The target is an antibiotic biosynthesis monooxygenase family protein from Pseudomonadota.

Target sequence: MIYEIAVLPVHKDKISEFRQAFGDVVPLLTRAGGYRGHVLAKGIETPEIFNLIVQWRSLDDHTPGFEASDDHARFMSGIQEYFSGEPTVYHLEGDNTGWRDYRRGKSGATVLRAHDGEGSANSNAGFL

Starting binder sequence: MPEITPEERRRLHAEDQEEYRAVFRAYLRLRPELGEEAARELSLRGMRAVHRRMRRAARAVRRPR

Predicted structure:
């Protein structure tokens, strides 16, 4: 399983506009070959820094696949005006040892919503 | 076929990131002077040029030498 991490610095006074612009261009990402899912995560300690986390079937599906595509150019063109600094992108190879393992059987539809009522009962003792 | 080494992958990745950053910096510099739409259009053209080079480089890596 491949994860792309894109660290996106955003102007503090443009966060709402950035979120809306991301929503407008997100179909260009979600239709990419090998796309498996994503989260646009706003920093809690640094709310002006977003992490776009994308799961890809393979590294090649993201780079050069999506990254060198015209869809990627249009995707970036729609959101880059809100960046306060240069994005940083890197990749991780990860094991599905977490939430996805709860979803055995017919579970694909609700993976990220698995914490719908009970999830917060698993408090992190140390606040990592 | 084994892919390139992690060190070579890191270097190629850094080169791609630098080209994207150059396009982004040019966009930021030009937007106040030219307006959003013109700067966006130039940025789109710059990214397409980067993509063309990236796809050529990817084809060279995949093919036997």
């Amino acid at each position: 399983m491949i994860y792309e991490i894109a660290v996106l610095p955003v102007h503090k006074d443009k966060i709402s506009e950035f979120r809306q612009a991301f929503g407008d261009v997100v179909p260009l990402l979600t239709r990419a070959g090998g796309y498996r899912g994503h989260v646009l995560a706003k920093g809690i300690e640094t709310p002006e820094i977003f992490n776009l986390i994308v799961q890809w079937r393979s590294l090649d599906d993201h780079t050069p696949g999506f990254e060198a595509s015209d869809d990627h150019a249009r995707f970036m063109s729609g959101i880059q005006e809100y960046f306060s600094g240069e994005p940083t992108v890197y990749h991780l190879e990860g094991d599905n040892t977490g939430w996805r393992d709860y979803r055995r059987g017919k579970s694909g539809a609700t993976v990220l919503r698995a914490h719908d009522g009970e999830g917060s009962a698993n408090s992190n003792a140390g606040f990592l | 076929m084994p892919e390139i080494t992690p060190e070579e992958r890191r270097r190629l990745h850094a080169e791609d990131q630098e080209e994207y950053r150059a396009v982004f910096r040019a966009y930021l510099r030009l937007r106040p002077e030219l307006g959003e739409e013109a700067a966006r259009e130039l940025s789109l053209r710059g990214m397409r040029a980067v993509h063309r080079r990236m796809r050529r480089a990817a084809r060279a890596v995949r093919r036997p030498r």

All structures and binding effects here come from computation, not measurement.

The first step is Y27H, in the binder's first helix, where Tyr27 packs on the target's Gln80 and Glu81. Binding-wise, the variant is predicted to be impaired. It has no reliable pose, but the smaller, more polar ring may cover these residues less well.

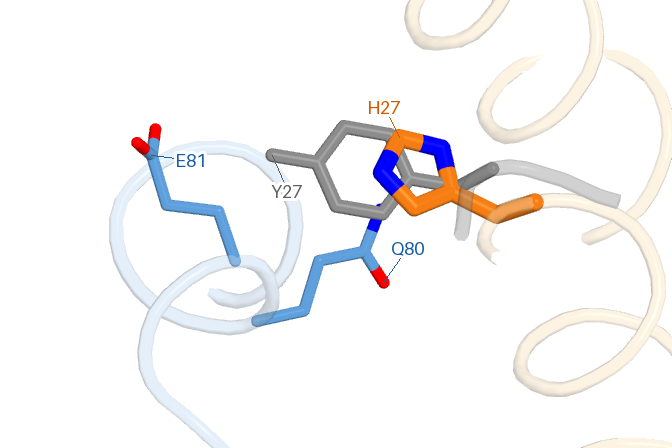
Y27H beside target Gln80 and Glu81, with the old side chain gray, the new one orange and target residues blue. Here and below, any dashes link polar atoms that lie close in one sampled model; some don't hold up in repeat predictions, and the text doesn't count them.

F24R+S43A alters both binder helices. Phe24 lies against the target's Phe83, Gly85 and Glu86, and Ser43 hydrogen-bonds to target Gln80. The computed effect on binding is detrimental. The binder cannot be placed with confidence, and either the charge replacing a ring or the missing hydroxyl could be responsible.

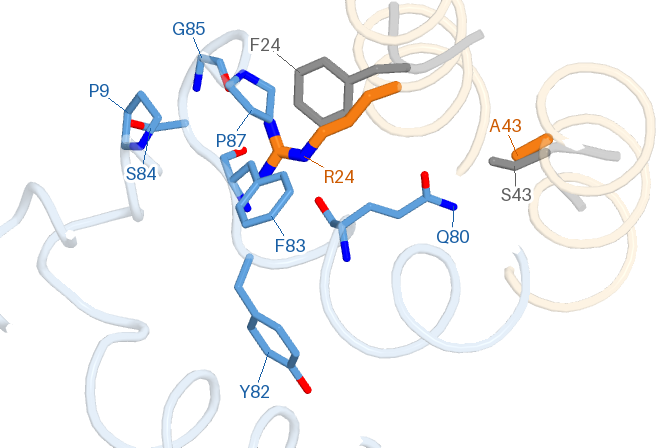
F24R+S43A laid onto the parent's pose, near target Gln80, Phe83, Gly85 and Pro87.

L28Y replaces a first-helix leucine that has no steady contact with the target. Modeling suggests that it loosens binding relative to the parent, the best design so far. The pose is uncertain, and Leu28's contacts offer no explanation.

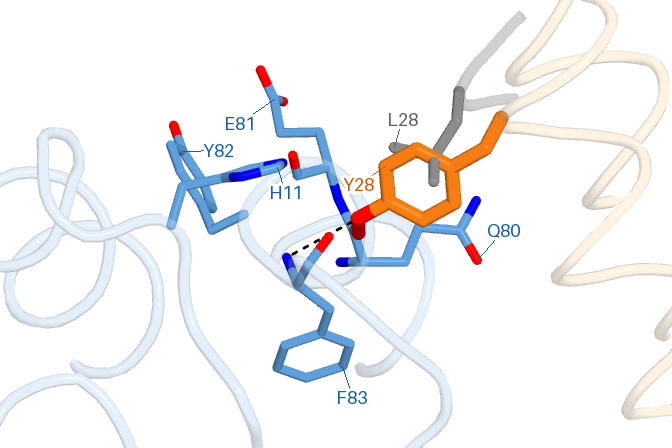
L28Y near target His11 and Gln80 through Phe83.

R9Y falls early in the first helix, where Arg9 rests on the target's Leu59. Predicted binding is greatly improved, and this variant becomes the parent. Tyr9 only grazes target Pro64, but the binder shifts. Its His13 leaves the backbone of target Val89 to hydrogen-bond with Thr63 and pack on Thr63 and Pro64, while its Tyr20 loses touch with target Glu67. The gain probably comes from this new seating more than from the tyrosine's own contact.

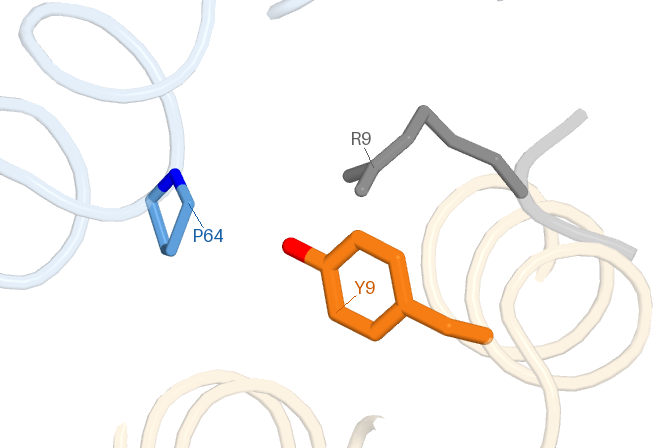
R9Y near target Pro64, with the old binder laid onto the new pose.

F24W+R31W changes two first-helix residues. In the new parent, Phe24 nestles among the target's Met76, Gln80, Pro87 and Phe127, and Arg31 hydrogen-bonds to the target backbone at Gln80, Glu81 and Phe83. The modeled effect on binding is strongly detrimental, and no dependable pose emerges. Tryptophan may be too bulky at 24, and at 31 it cannot match arginine's several hydrogen-bond donors, but the two effects cannot be separated.

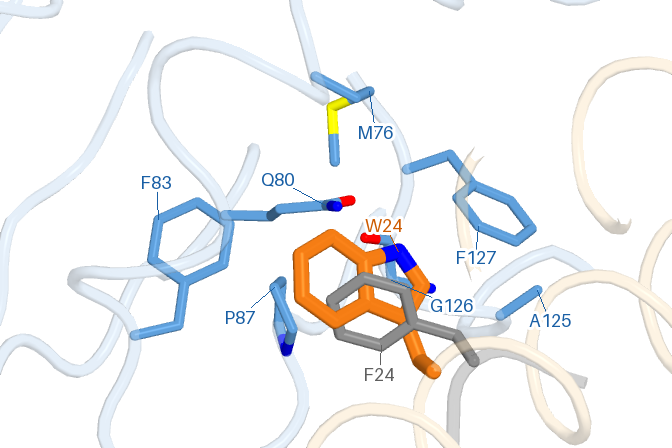
F24W among target Met76, Gln80, Phe83, Pro87 and Phe127.

Y20K removes a first-helix ring that packs on the target's Phe127. The modeled complex suggests much looser binding than the parent's. Lys20 forms a salt bridge with target Glu67, but the binder moves. Its Tyr9 meets target Leu59 and His91, and its His13 abandons Thr63 and Pro64 for the Val89 backbone. This partial return to the starting arrangement may cost more than the salt bridge supplies.

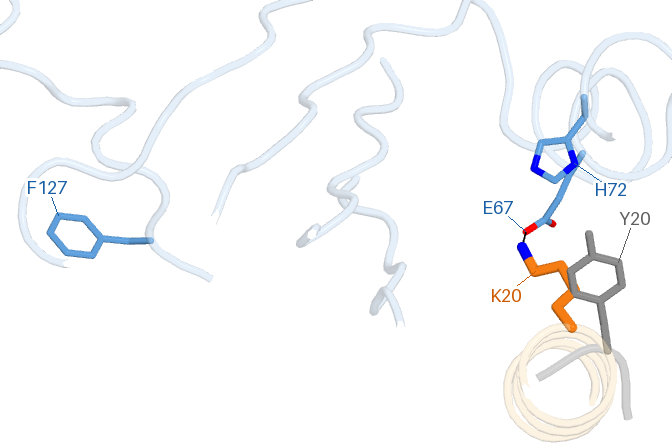
Y20K with target Glu67, His72 and Phe127.

F24Y adds a hydroxyl to the binder ring that sits among target Met76, Gln80, Pro87 and Phe127. Binding-wise, the variant is expected to be severely impaired. Its placement is unresolved, but a likely reason is that this largely nonpolar site has neither room nor a partner for the hydroxyl.

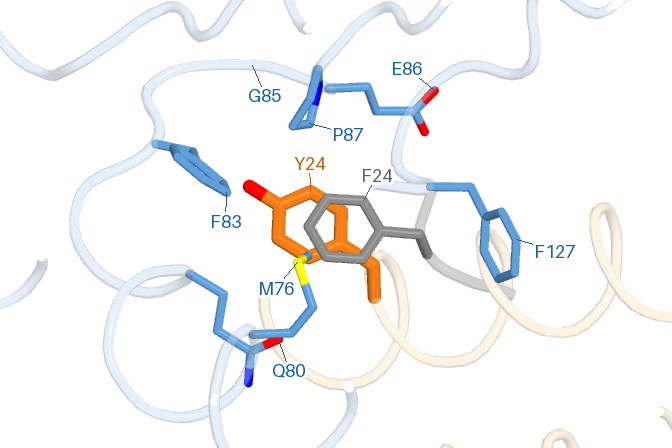
F24Y among target Met76, Gln80, Phe83, Pro87 and Phe127.

In H13Q+L28I, the binder gives up the histidine that holds target Thr63 and Pro64, along with the leucine that now packs on target Gly85 and Glu86. The predicted effect on binding is very unfavorable. Gln13 merely brushes Pro64 and Ile28 keeps only Gly85, although binder Phe24 picks up Glu86. Both substitutions thin the interface, so either could account for the loss.

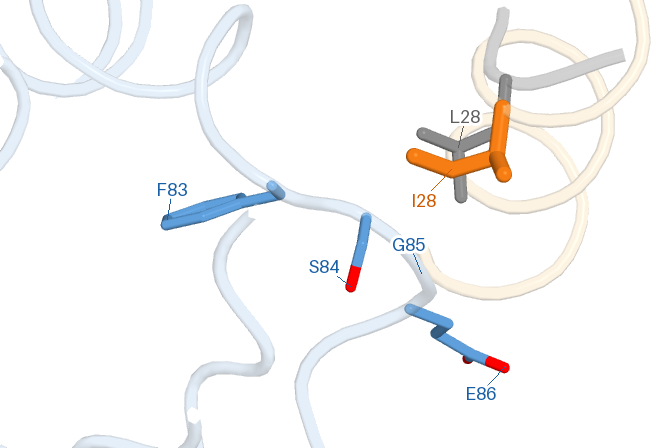
L28I beside target Phe83 through Glu86.

H13Q+R21Y pairs the same histidine substitution with one at binder Arg21, which hydrogen-bonds to the backbone of target Ala125 and lies on Phe127. The model points to far weaker binding than the parent's and yields no trustworthy pose. H13Q is common to this step and the previous one, which casts suspicion on it without isolating it.

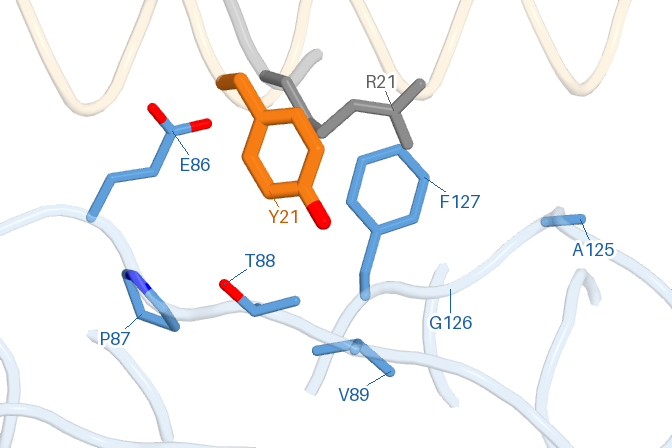
R21Y near target Glu86 through Val89 and Ala125 through Phe127.

Y20W+F24R changes neighboring turns of the first helix. Both original rings touch target Phe127, and Phe24 also contacts Met76, Gln80 and Pro87. Computed binding is badly impaired, with no well-defined pose. Burying arginine beside methionine and proline is plausibly costly, though Trp20 may contribute too.

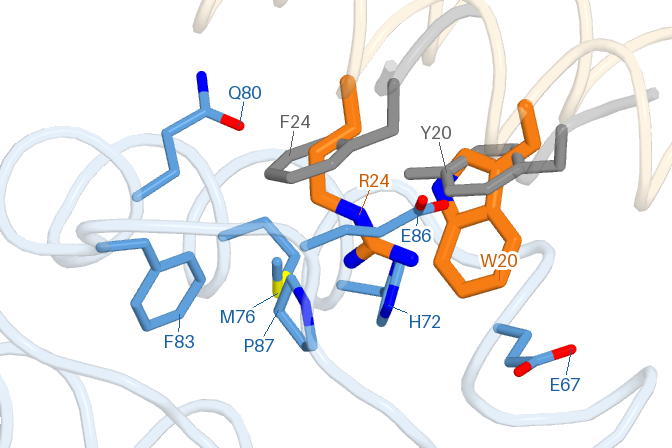
Y20W+F24R near target Glu67, His72, Met76, Gln80 and Pro87.

R55Q lies in the second helix, where Arg55 hydrogen-bonds to the backbone of target Ala68. Its effect on binding is predicted to be highly detrimental. Gln55 only skims target Ala68, Ser69 and Asp70. Elsewhere, binder Phe24 gains target Glu86 and binder Arg31 gains a hydrogen bond to target His11, but His13 stops packing on target Thr63, and binder Glu36 approaches the like-charged target Glu81. Glutamine is probably too short to keep the backbone bond, and it lacks the positive charge that suits this acidic area.

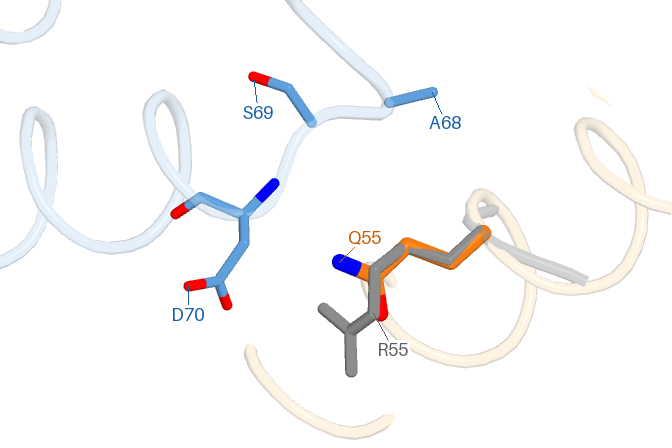
R55Q near target Ala68, Ser69 and Asp70, with the old binder laid onto the new pose.

Y27K+R55K puts a lysine in each helix. Tyr27 packs on target Gln80 and hydrogen-bonds to its backbone, while Arg55 bonds to the backbone of target Ala68. Modeling suggests that the pair greatly loosens binding, and it leaves the pose in doubt. Lysine offers neither tyrosine's flat face nor arginine's broad hydrogen-bonding group, and either loss could matter.

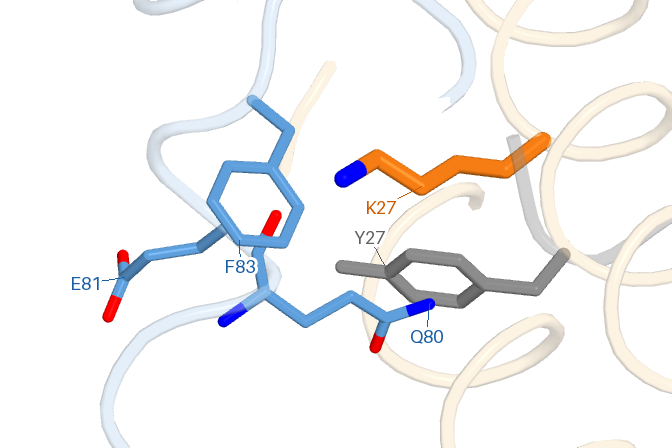
Y27K beside target Gln80, Glu81 and Phe83.

R25N+R31T replaces two first-helix arginines. Arg25 packs on target Glu86 and forms a salt bridge with it, and Arg31 bonds to the target backbone at Gln80, Glu81 and Phe83. Binding-wise, the variant is modeled as heavily impaired. No firm placement is found, but short, neutral side chains would hardly reproduce either interaction.

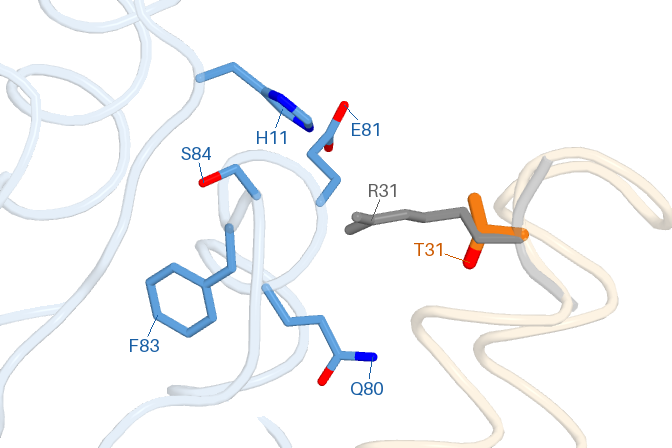
R31T laid onto the parent's pose, near target His11, Gln80, Glu81 and Phe83.

L28A trims the binder leucine that covers target Gly85 and Glu86. The expected effect on binding is detrimental. Ala28 makes no lasting contact, and the pose shifts. Binder Phe24 moves from target Met76 toward Gly85 and Glu86, and binder Arg21 also settles on Glu86, while binder His13 loses its packing and Gln17 its hydrogen bond at target Thr63. Leucine seems to fill a space that keeps the helix in register.

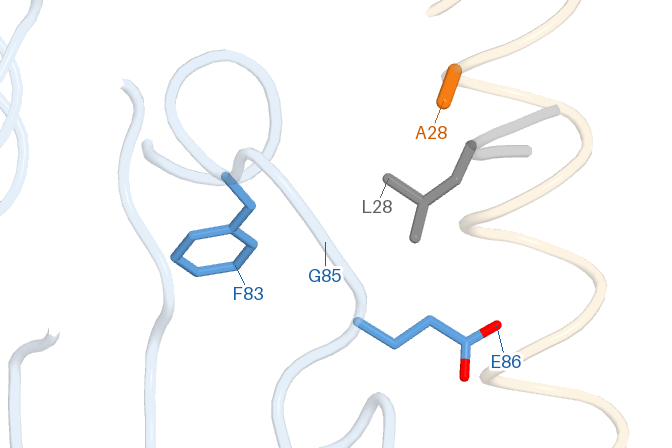
L28A beside target Phe83, Gly85 and Glu86.

Y20K+L44E again removes the ring that packs on target Phe127, and also replaces a second-helix leucine with no steady target contact in the parent. The modeled complex suggests tighter binding, and both substitutions are carried forward. Lys20 packs on target Glu67 and forms a salt bridge with it, Glu44 lightly touches target Ser77, and binder Met54 gains target Pro64. Since Y20K alone fares much worse in the same parent, L44E makes the difference in this pairing, although its faint contact does not explain how.

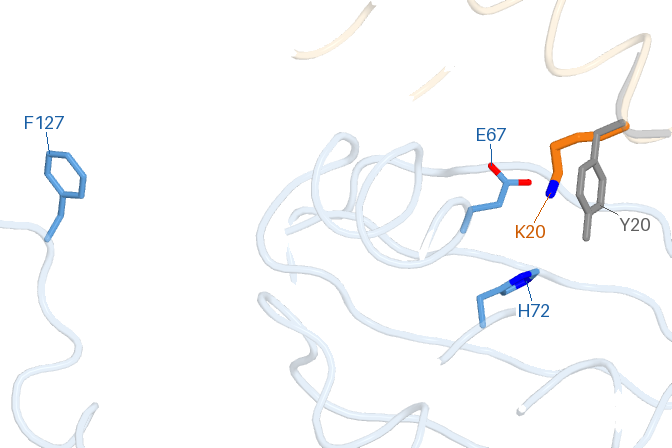
Y20K, as part of Y20K+L44E, with target Glu67, His72 and Phe127.

Y9D+K20G replaces the binder tyrosine that grazes target Pro64 and the lysine paired with target Glu67. Predicted binding is essentially unchanged, and the parent stays. Asp9 has no steady contact and Gly20 just reaches target Phe127. Binder His51 and Met54 now pack on Glu67, with Met54 leaving Pro64. This may compensate for the lost lysine, and it suggests that neither Tyr9 nor the salt bridge is indispensable.

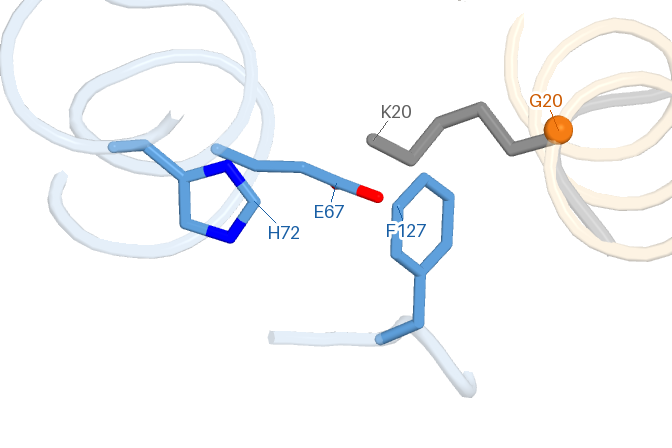
K20G with target Glu67, His72 and Phe127.

F24Y is tried in the current parent, where Phe24 packs on target Met76, Gln80, Phe83 and Pro87. The computed effect on binding is strongly detrimental. Tyr24 holds no steady contact and the binder shifts, losing the packing of its Lys20 on target Glu67 and its Arg40 on target Ser77. Again, the site appears not to accommodate the hydroxyl.

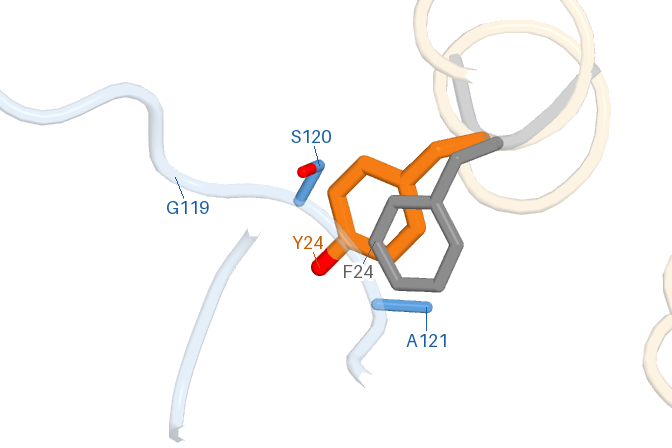
F24Y near target Gly119, Ser120 and Ala121, with the old binder laid onto the new pose.

The best design overall is R9Y+Y20K+L44E, which has a confidently modeled interface and is predicted to bind far better than the start.

Final binder sequence: MPEITPEEYRRLHAEDQEEKRAVFRAYLRLRPELGEEAARELSERGMRAVHRRMRRAARAVRRPR

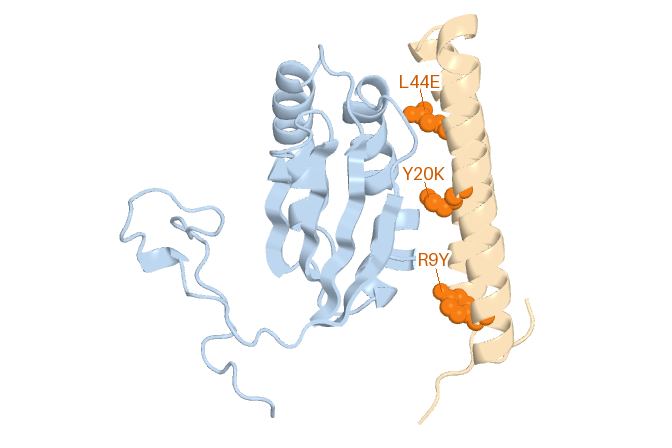
The final complex, with the target pale blue, the binder pale orange and side chains that differ from the start as orange spheres.

The predictions favor a binder that places phenylalanine at 24 against the target's Met76, Gln80, Phe83 and Pro87. Around it, they favor Tyr27 on target Gln80, Leu28 over target Gly85 and Glu86, and long, positive side chains: Arg25 for Glu86, and Arg31 for the backbone at Gln80, Glu81 and Phe83. At the other end of the site, the preferred pose has binder His13 and Gln17 hydrogen-bonding to target Thr63, with binder His51 and Arg55 bonding to the backbone of target Glu67 and Ala68. The support is most direct for positions 24, 27, 28 and 55, each of which is changed on its own.

Positions 9 and 20 appear more tolerant but can influence how the binder sits, and lysine at 20 is favored only alongside glutamate at 44. The predictions argue against a hydroxyl at 24, and less directly against charge or extra bulk there. They also disfavor histidine at 27, alanine or tyrosine at 28, shortening the arginines that reach the target's backbone, and gaining a salt bridge at the expense of the hold on target Thr63.